# A nanobody against the toxin Doc

A phenylalanine on a loop of the toxin Doc is the landmark of this site. In the starting complex, side chains from the nanobody's framework and its CDR1 and CDR3 loops surround the aromatic ring.

Target sequence: MIYLTTEDVIRINGLQLGGSPAVRDVGLVASAVARPATVAFGVEAYPAVDHKAAALLHSIVCNHPFVDGNKRTGWVACEAFLLANGYRTSLSDDDAFDLVIRTATTCSDIEVGDIAAALHVR

Starting nanobody: EVQLVESGGGLVQPGGSLTLSCAASGSTSGIEVMAWYRQAPGKKRELVAGINKVGVTKYMDSVKGRFTISRDNAKNSVYLQMNSLRAEDTAVYYCAALSFGGYLKTYWGQGTLVTVSS

The two are predicted to dock like this:
Amino acid sequence: MIYLTTEDVIRINGLQLGGSPAVRDVGLVASAVARPATVAFGVEAYPAVDHKAAALLHSIVCNHPFVDGNKRTGWVACEAFLLANGYRTSLSDDDAFDLVIRTATTCSDIEVGDIAAALHVR
Amino acid sequence: EVQLVESGGGLVQPGGSLTLSCAASGSTSGIEVMAWYRQAPGKKRELVAGINKVGVTKYMDSVKGRFTISRDNAKNSVYLQMNSLRAEDTAVYYCAALSFGGYLKTYWGQGTLVTVSS
């Protein structure tokens, strides 16, 4: 499994903003990239690749590690993680937009498993 | 912030059974992995069993086959069914939870005492 680094996600944010990243809290970026690989109490938190991608998206979109571009950065990071591991989402651009907006507007209620199912990873 | 409260501890004879419960309250939406630990007098706190949100489990070798961890995600609760209890199972049992609501953080309960004695 290939995981994104803090630097990867910061670079993605810069690209979404037209060149310069707008980091609000680098610790929250680090937490977001660590989440997919987390093992706690002898158990992997997210064993499946779709859950790993969903966890990354959720953390970036909902914890707001950036001053700007959290939704766009979250989606591109999620997609980049899948592609790096030989997977992709089957969502249209419209469905991807809707998923990201739903995640952002229901952060405290939406579960990683719901996002993972909606990604339709293949 | 998450509060964890254990219940169900007590005195039980060898070979007996006991069910521990742990309820999470507060900011529980970020809780993904929960566990039971135990600490006997003069010993290091040790992992007994862990469980993630999709039901994947891990057990320490000495309890495998005798203890069962389970969780109810809707109630934000985790349980430990302890069967075939032995004197060496005597310990304070602690509930633990890992949360992703912002920074990664582990929360601990206050503990519940289990005594296995004749």

All structures and binding changes here are computed predictions, not measurements. Numbering runs sequentially along each chain, without an antibody scheme. Every mutant is made from the current lead, initially the starting nanobody.

## 1. Lys58Asn + Phe100His

Lys58 in CDR2 rests on target Gly42, while Phe100 in CDR3 covers target Arg35, Thr38, Ala45 and Tyr46. Where these substitutions are made, predicted affinity climbs, and the mutant becomes the current lead. His100 retains only Arg35, but Asn58 adds a hydrogen bond to the backbone of target Phe41. That bond may offset the lost packing, although neither substitution is tested alone.

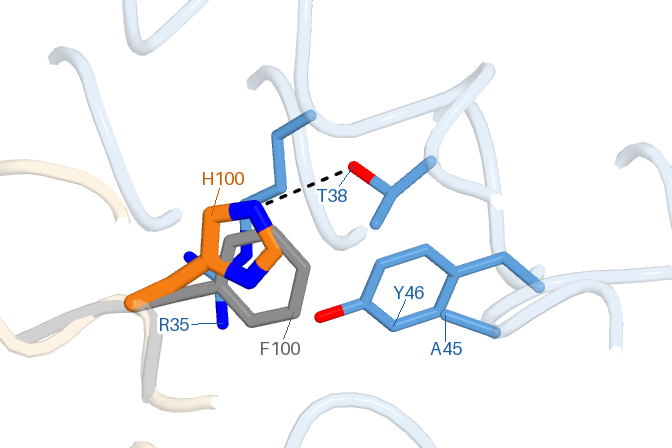
Phe100His, with the old side chain gray, the new one orange, and target Arg35, Thr38, Ala45 and Tyr46 blue. Each close-up shows one of several predicted models, with close polar atoms joined by dashes; a bond that most other predictions lack is treated as absent in the text.

## 2. Thr57Ser + Leu98Glu + Tyr103Met

Thr57 grazes target Val43. In CDR3, Leu98 meets target Ala40 and Phe41, and Tyr103 hydrogen-bonds to target Asp25 while lying against Gly27 and Leu28. For this trio, the predicted binding verdict is neutral, and the current lead stays. Glu98 keeps leucine's partners, Met103 makes only glancing contact, and binder Asn58 loses its hold. The lost contacts seem dispensable or compensated here.

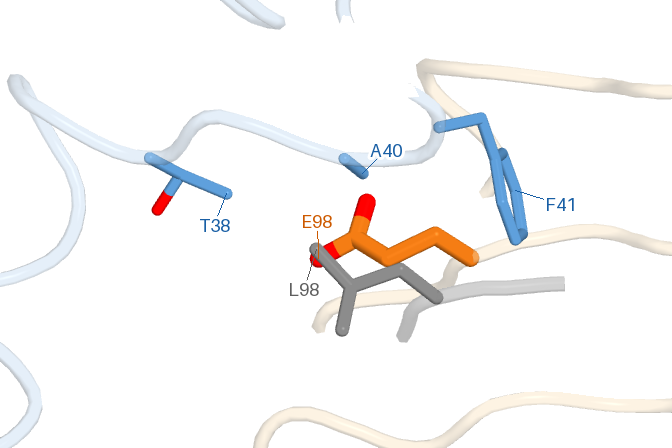
Leu98Glu beside target Thr38, Ala40 and Phe41.

## 3. Tyr103Trp + Thr106Val

Tyr103 engages target Asp25, Gly27 and Leu28, and Thr106 in CDR3 flanks target Phe41. Under this mutant, interaction is predicted to be strongly disfavoured. Trp103 keeps only Leu28, Val106 scarcely reaches Phe41, and binder Gly102 loses its backbone hydrogen bond to target Ser31. Either substitution could be unseating CDR3.

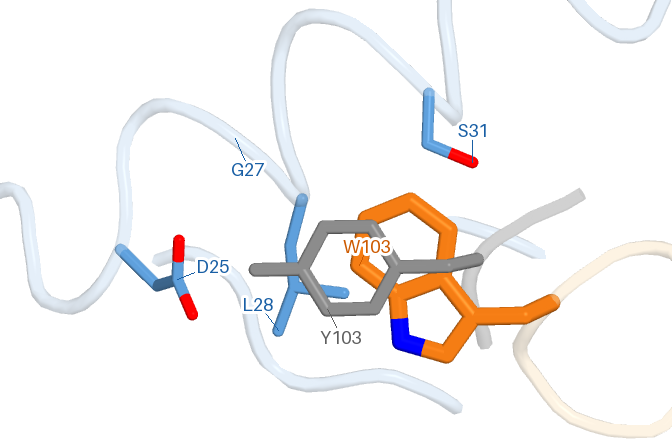
Tyr103Trp with target Asp25, Gly27, Leu28 and Ser31.

## 4. Asn52Asp + Thr57Tyr

In CDR2, Asn52 touches target Val43 and hydrogen-bonds to the backbone of Glu44; Thr57 only brushes Val43. The expected effect on affinity is severely detrimental. Tyr57 stays peripheral, while Asp52 and binder Asn58 both lack their bonds to the target backbone. Aspartate cannot donate a hydrogen bond as an amide does, a plausible contributor.

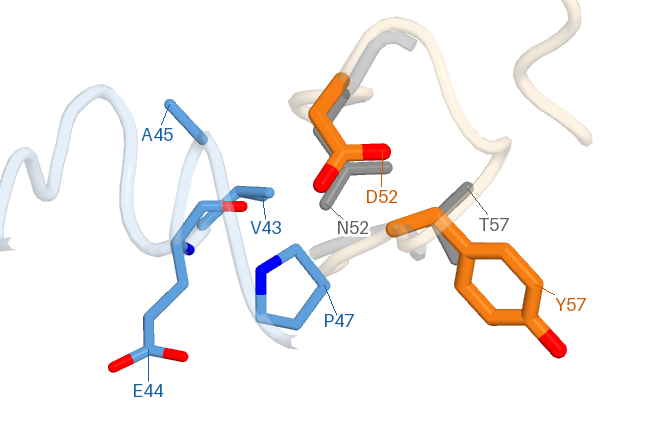
Asn52Asp + Thr57Tyr near target Val43, Glu44, Ala45 and Pro47.

## 5. Asn52Leu + Ala96Thr + Gly102Thr

Asn52 bonds to target Glu44, Ala96 adjoins target Phe41, and the Gly102 backbone bonds to target Ser31. Where all three are replaced, predicted affinity falls steeply. No reliable binding geometry emerges, so any reason is conjecture: leucine lacks the amide, and Thr96 might crowd the target's ring.

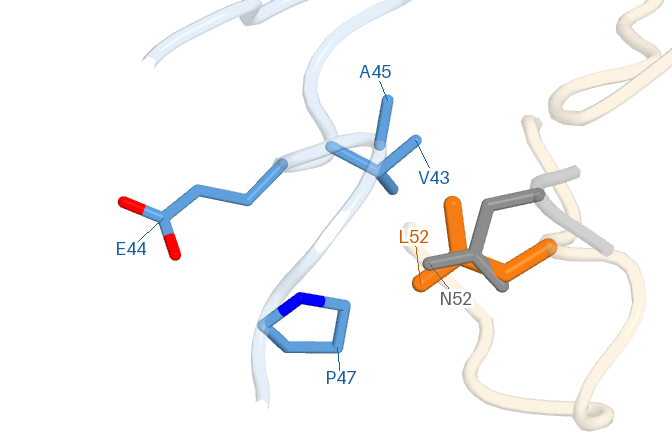
Asn52Leu beside target Val43, Glu44, Ala45 and Pro47.

## 6. Ser29Glu + Val33Leu + Leu98Arg

In CDR1, Ser29 bonds to the backbone of target Ser108, and Val33 contacts target Ala40, Phe41 and Ala45; Leu98 shares Ala40 and Phe41. Looking at this mutant, the computed binding verdict is unfavourable. Glu29 touches Ser108 without the bond, Leu33 adds target Val43, and Arg98 keeps both partners. The missing bond or extra bulk around Phe41 may be responsible.

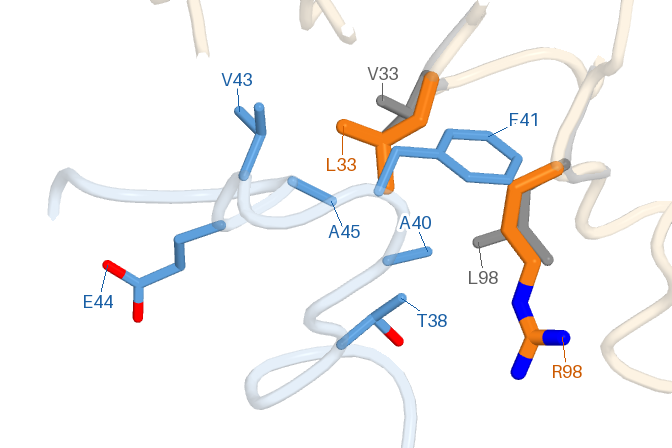
Val33Leu + Leu98Arg around target Ala40, Phe41, Val43 and Ala45.

## 7. Tyr103Phe + Thr106Met

Tyr103 bonds to target Asp25, and Thr106 borders target Phe41. With this pair, modelled interaction is heavily disfavoured. Phe103, lacking the hydroxyl, retains only target Leu28, while Met106 still meets Phe41. Since mutant 2 tolerates losing the Asp25 bond, suspicion falls on replacing the compact threonine.

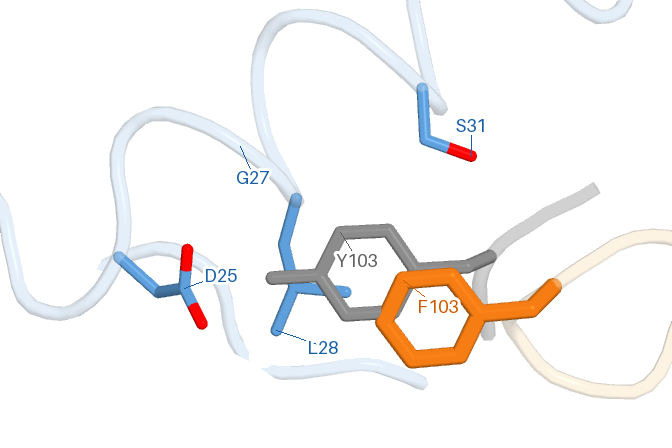
Tyr103Phe with target Asp25, Gly27, Leu28 and Ser31.

## 8. Tyr103Leu + Leu104Ile

Tyr103 spans target Asp25, Gly27 and Leu28, while Leu104 skims target Ser31 and Thr38. No effect on affinity is expected, and the current lead stands. Leu103 touches only Leu28, and Ile104 remains marginal. Mutants 3 and 7 suffer the same contact loss at position 103, which further implicates their Thr106 substitutions.

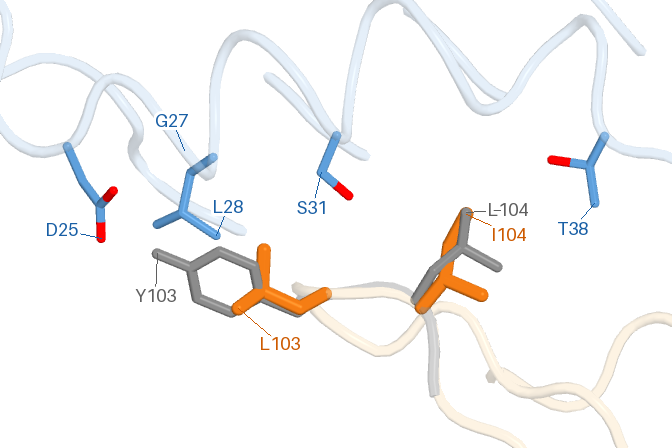
Tyr103Leu + Leu104Ile near target Asp25, Leu28, Ser31 and Thr38.

## 9. Ile51Leu + Asn52Arg + Tyr103Lys

Ile51 grazes target Val43, Asn52 holds target Val43 and Glu44, and Tyr103 lies by target Asp25 and Leu28. Where these substitutions are made, predicted affinity drops sharply. The nanobody cannot be placed with confidence. Arginine may be too long to reproduce asparagine's close approach to the target backbone.

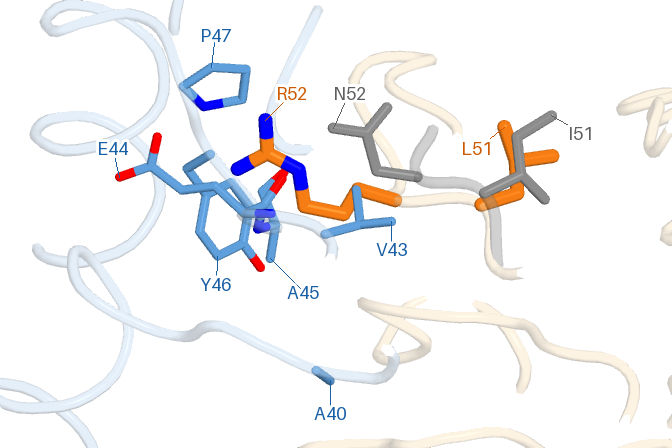
Ile51Leu + Asn52Arg, overlaid on the earlier pose, near target Val43 and Glu44.

## 10. Val33Trp + His100Trp

Val33 sits against target Ala40, Phe41 and Ala45, and His100 against target Arg35. For the double tryptophan, the predicted binding verdict is very unfavourable. There is no dependable structure to inspect, but one or both indoles probably exceed the available space.

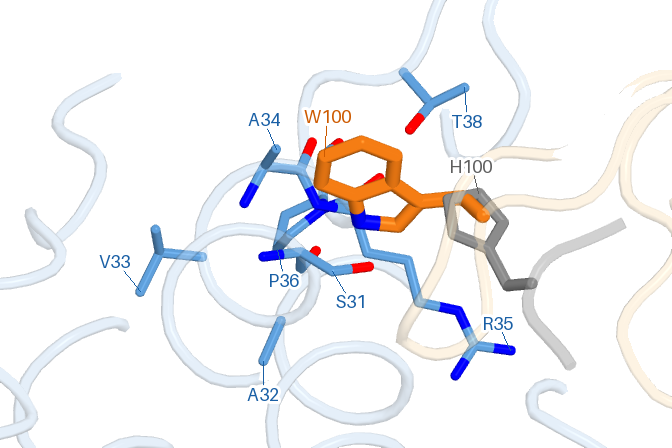
His100Trp, overlaid on the earlier pose, near target Ser31, Arg35 and Thr38.

## 11. Ser29Arg + Asn58Arg + Thr106Ala

Ser29 and Asn58 bond to the backbones of target Ser108 and Phe41 respectively, and Thr106 leans on Phe41. Under this mutant, interaction is predicted to be disfavoured. Arg29 gains a salt bridge with target Glu111, but both backbone bonds vanish and Ala106 has no lasting contact. The new ion pair apparently fails to cover these losses.

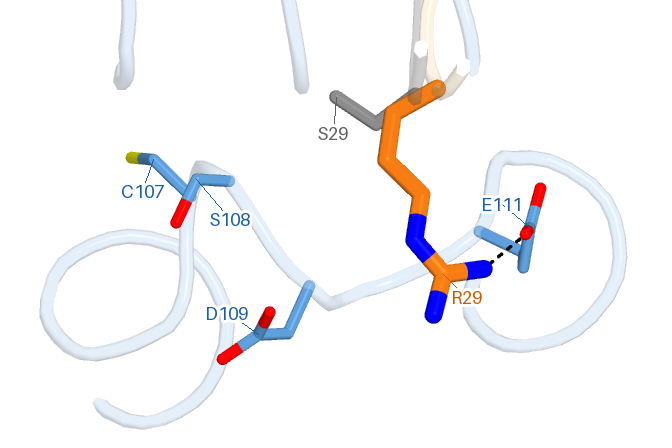
Ser29Arg beside target Ser108, Asp109 and Glu111.

## 12. Leu98Ala + His100Tyr

Leu98 contacts target Ala40 and Phe41, and His100 only target Arg35. The expected effect on affinity is greatly beneficial, making this the current lead. Ala98 retains Phe41, and Tyr100 adds packing and a hydrogen bond with target Thr38. Binder Leu104 also settles on Thr38, while Tyr103 trades its bond to target Asp25 for contact with Ser31. A smaller residue at 98 may let CDR3 sit closer, though the tyrosine could contribute too.

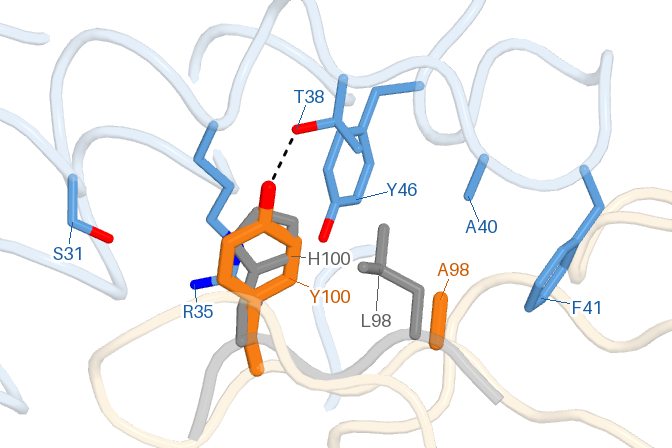
Leu98Ala + His100Tyr with target Arg35, Thr38, Ala40 and Phe41.

## 13. Val33Leu + Met34Arg + Tyr103Met

Val33 abuts target Phe41, which Met34 hardly reaches, and Tyr103 now covers target Gly27, Leu28 and Ser31. Where these three are substituted, predicted affinity declines. Leu33 adds target Val43, Arg34 stays marginal, and Met103 largely disengages; binder Tyr100 shifts its bond from target Thr38 to Ser31. Leu33 also features in mutant 6, suggesting crowding without proving it.

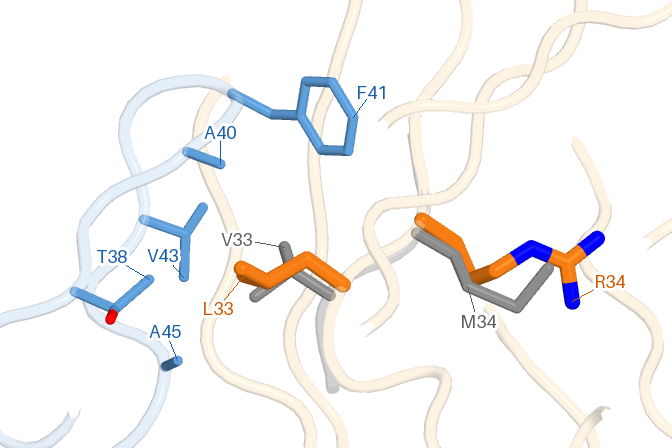
Val33Leu + Met34Arg near target Ala40, Phe41, Val43 and Ala45.

## 14. Lys53Arg + Tyr100His + Gly102Gln

Lys53 in CDR2 forms a salt bridge with target Glu111, Tyr100 engages target Arg35 and Thr38, and the Gly102 backbone bonds to target Ser31. Looking at this combination, the computed binding verdict is favourable, and it becomes the current lead. Arg53 preserves the bridge, and His100 keeps only Arg35. Gln102 retains its backbone bond and reaches target Leu28 and Asn63, and the binder's Gly101 backbone bonds to Asn63. This wider footprint plausibly outweighs the tyrosine's lost contacts.

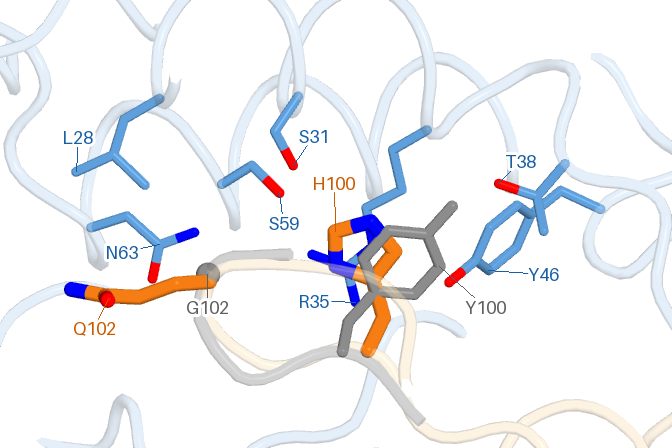
Tyr100His + Gly102Gln with target Leu28, Ser31, Arg35, Thr38 and Asn63.

## 15. Glu32Ser + Asn52Arg + Thr106Arg

Glu32 in CDR1 pairs with target Arg35 and hydrogen-bonds to Tyr46; Asn52 bonds to target Glu44, and Thr106 flanks target Phe41. Under this mutant, modelled interaction is strongly disfavoured. No trustworthy arrangement results. Losing a salt bridge could add to the cost of altering positions 52 and 106, but the shares cannot be separated.

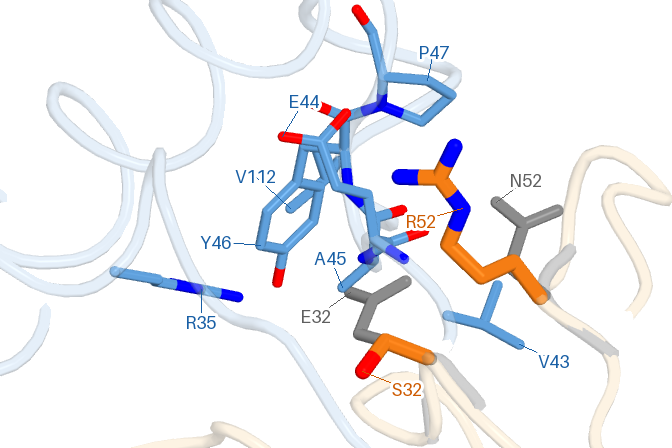
Glu32Ser + Asn52Arg, overlaid on the earlier pose, near target Arg35, Glu44 and Tyr46.

## 16. Ala98Leu + His100Trp

Ala98 touches target Phe41, and His100 target Arg35. The expected effect on affinity is highly detrimental. Leu98 regains target Ala40 and Trp100 keeps Arg35, yet binder Gly101 and Leu104 let go of target Asn63 and Thr38 respectively. Added bulk probably levers CDR3 away.

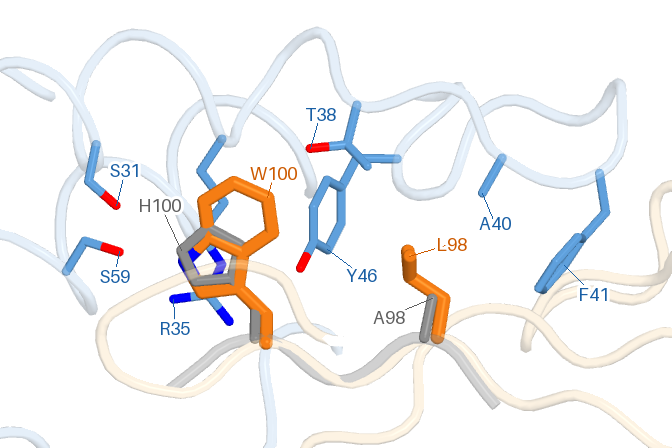
Ala98Leu + His100Trp with target Arg35, Thr38, Ala40 and Phe41.

## What Doc wants from a binder

Mutant 14 is the best design, predicted to bind far better than the start. It carries Lys53Arg + Lys58Asn + Leu98Ala + Phe100His + Gly102Gln.

Its sequence: EVQLVESGGGLVQPGGSLTLSCAASGSTSGIEVMAWYRQAPGKKRELVAGINRVGVTNYMDSVKGRFTISRDNAKNSVYLQMNSLRAEDTAVYYCAAASHGQYLKTYWGQGTLVTVSS

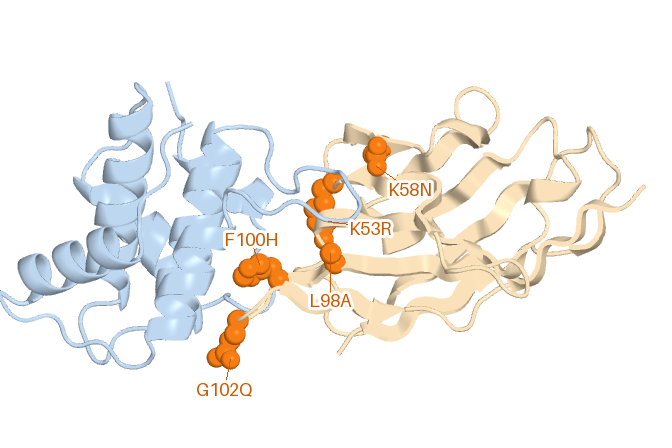
The final complex, with the target pale blue, the binder pale orange, and side chains differing from the start as orange spheres.

The predictions favour a snug pocket for target Phe41, lined by binder Val33, Ala35, Tyr37, Leu47, Ala96, Ala98 and Thr106. Compact side chains seem to suit positions 33 and 98, and every mutant replacing Thr106 loses ground. Short amides at binder 52 and 58 bond to the same target loop's backbone; every mutant replacing Asn52 fares much worse.

Beyond the pocket, the favoured binder offers Glu32 to target Arg35, a cation at 53 to target Glu111, histidine or tyrosine at 100, and glutamine at 102 toward target Asn63. Binder position 103 appears more forgiving. Because substitutions always come in groups, these preferences are inferences, but the predictions argue against tryptophan at 100, extra bulk in the pocket, and giving up Asn52 or Thr106.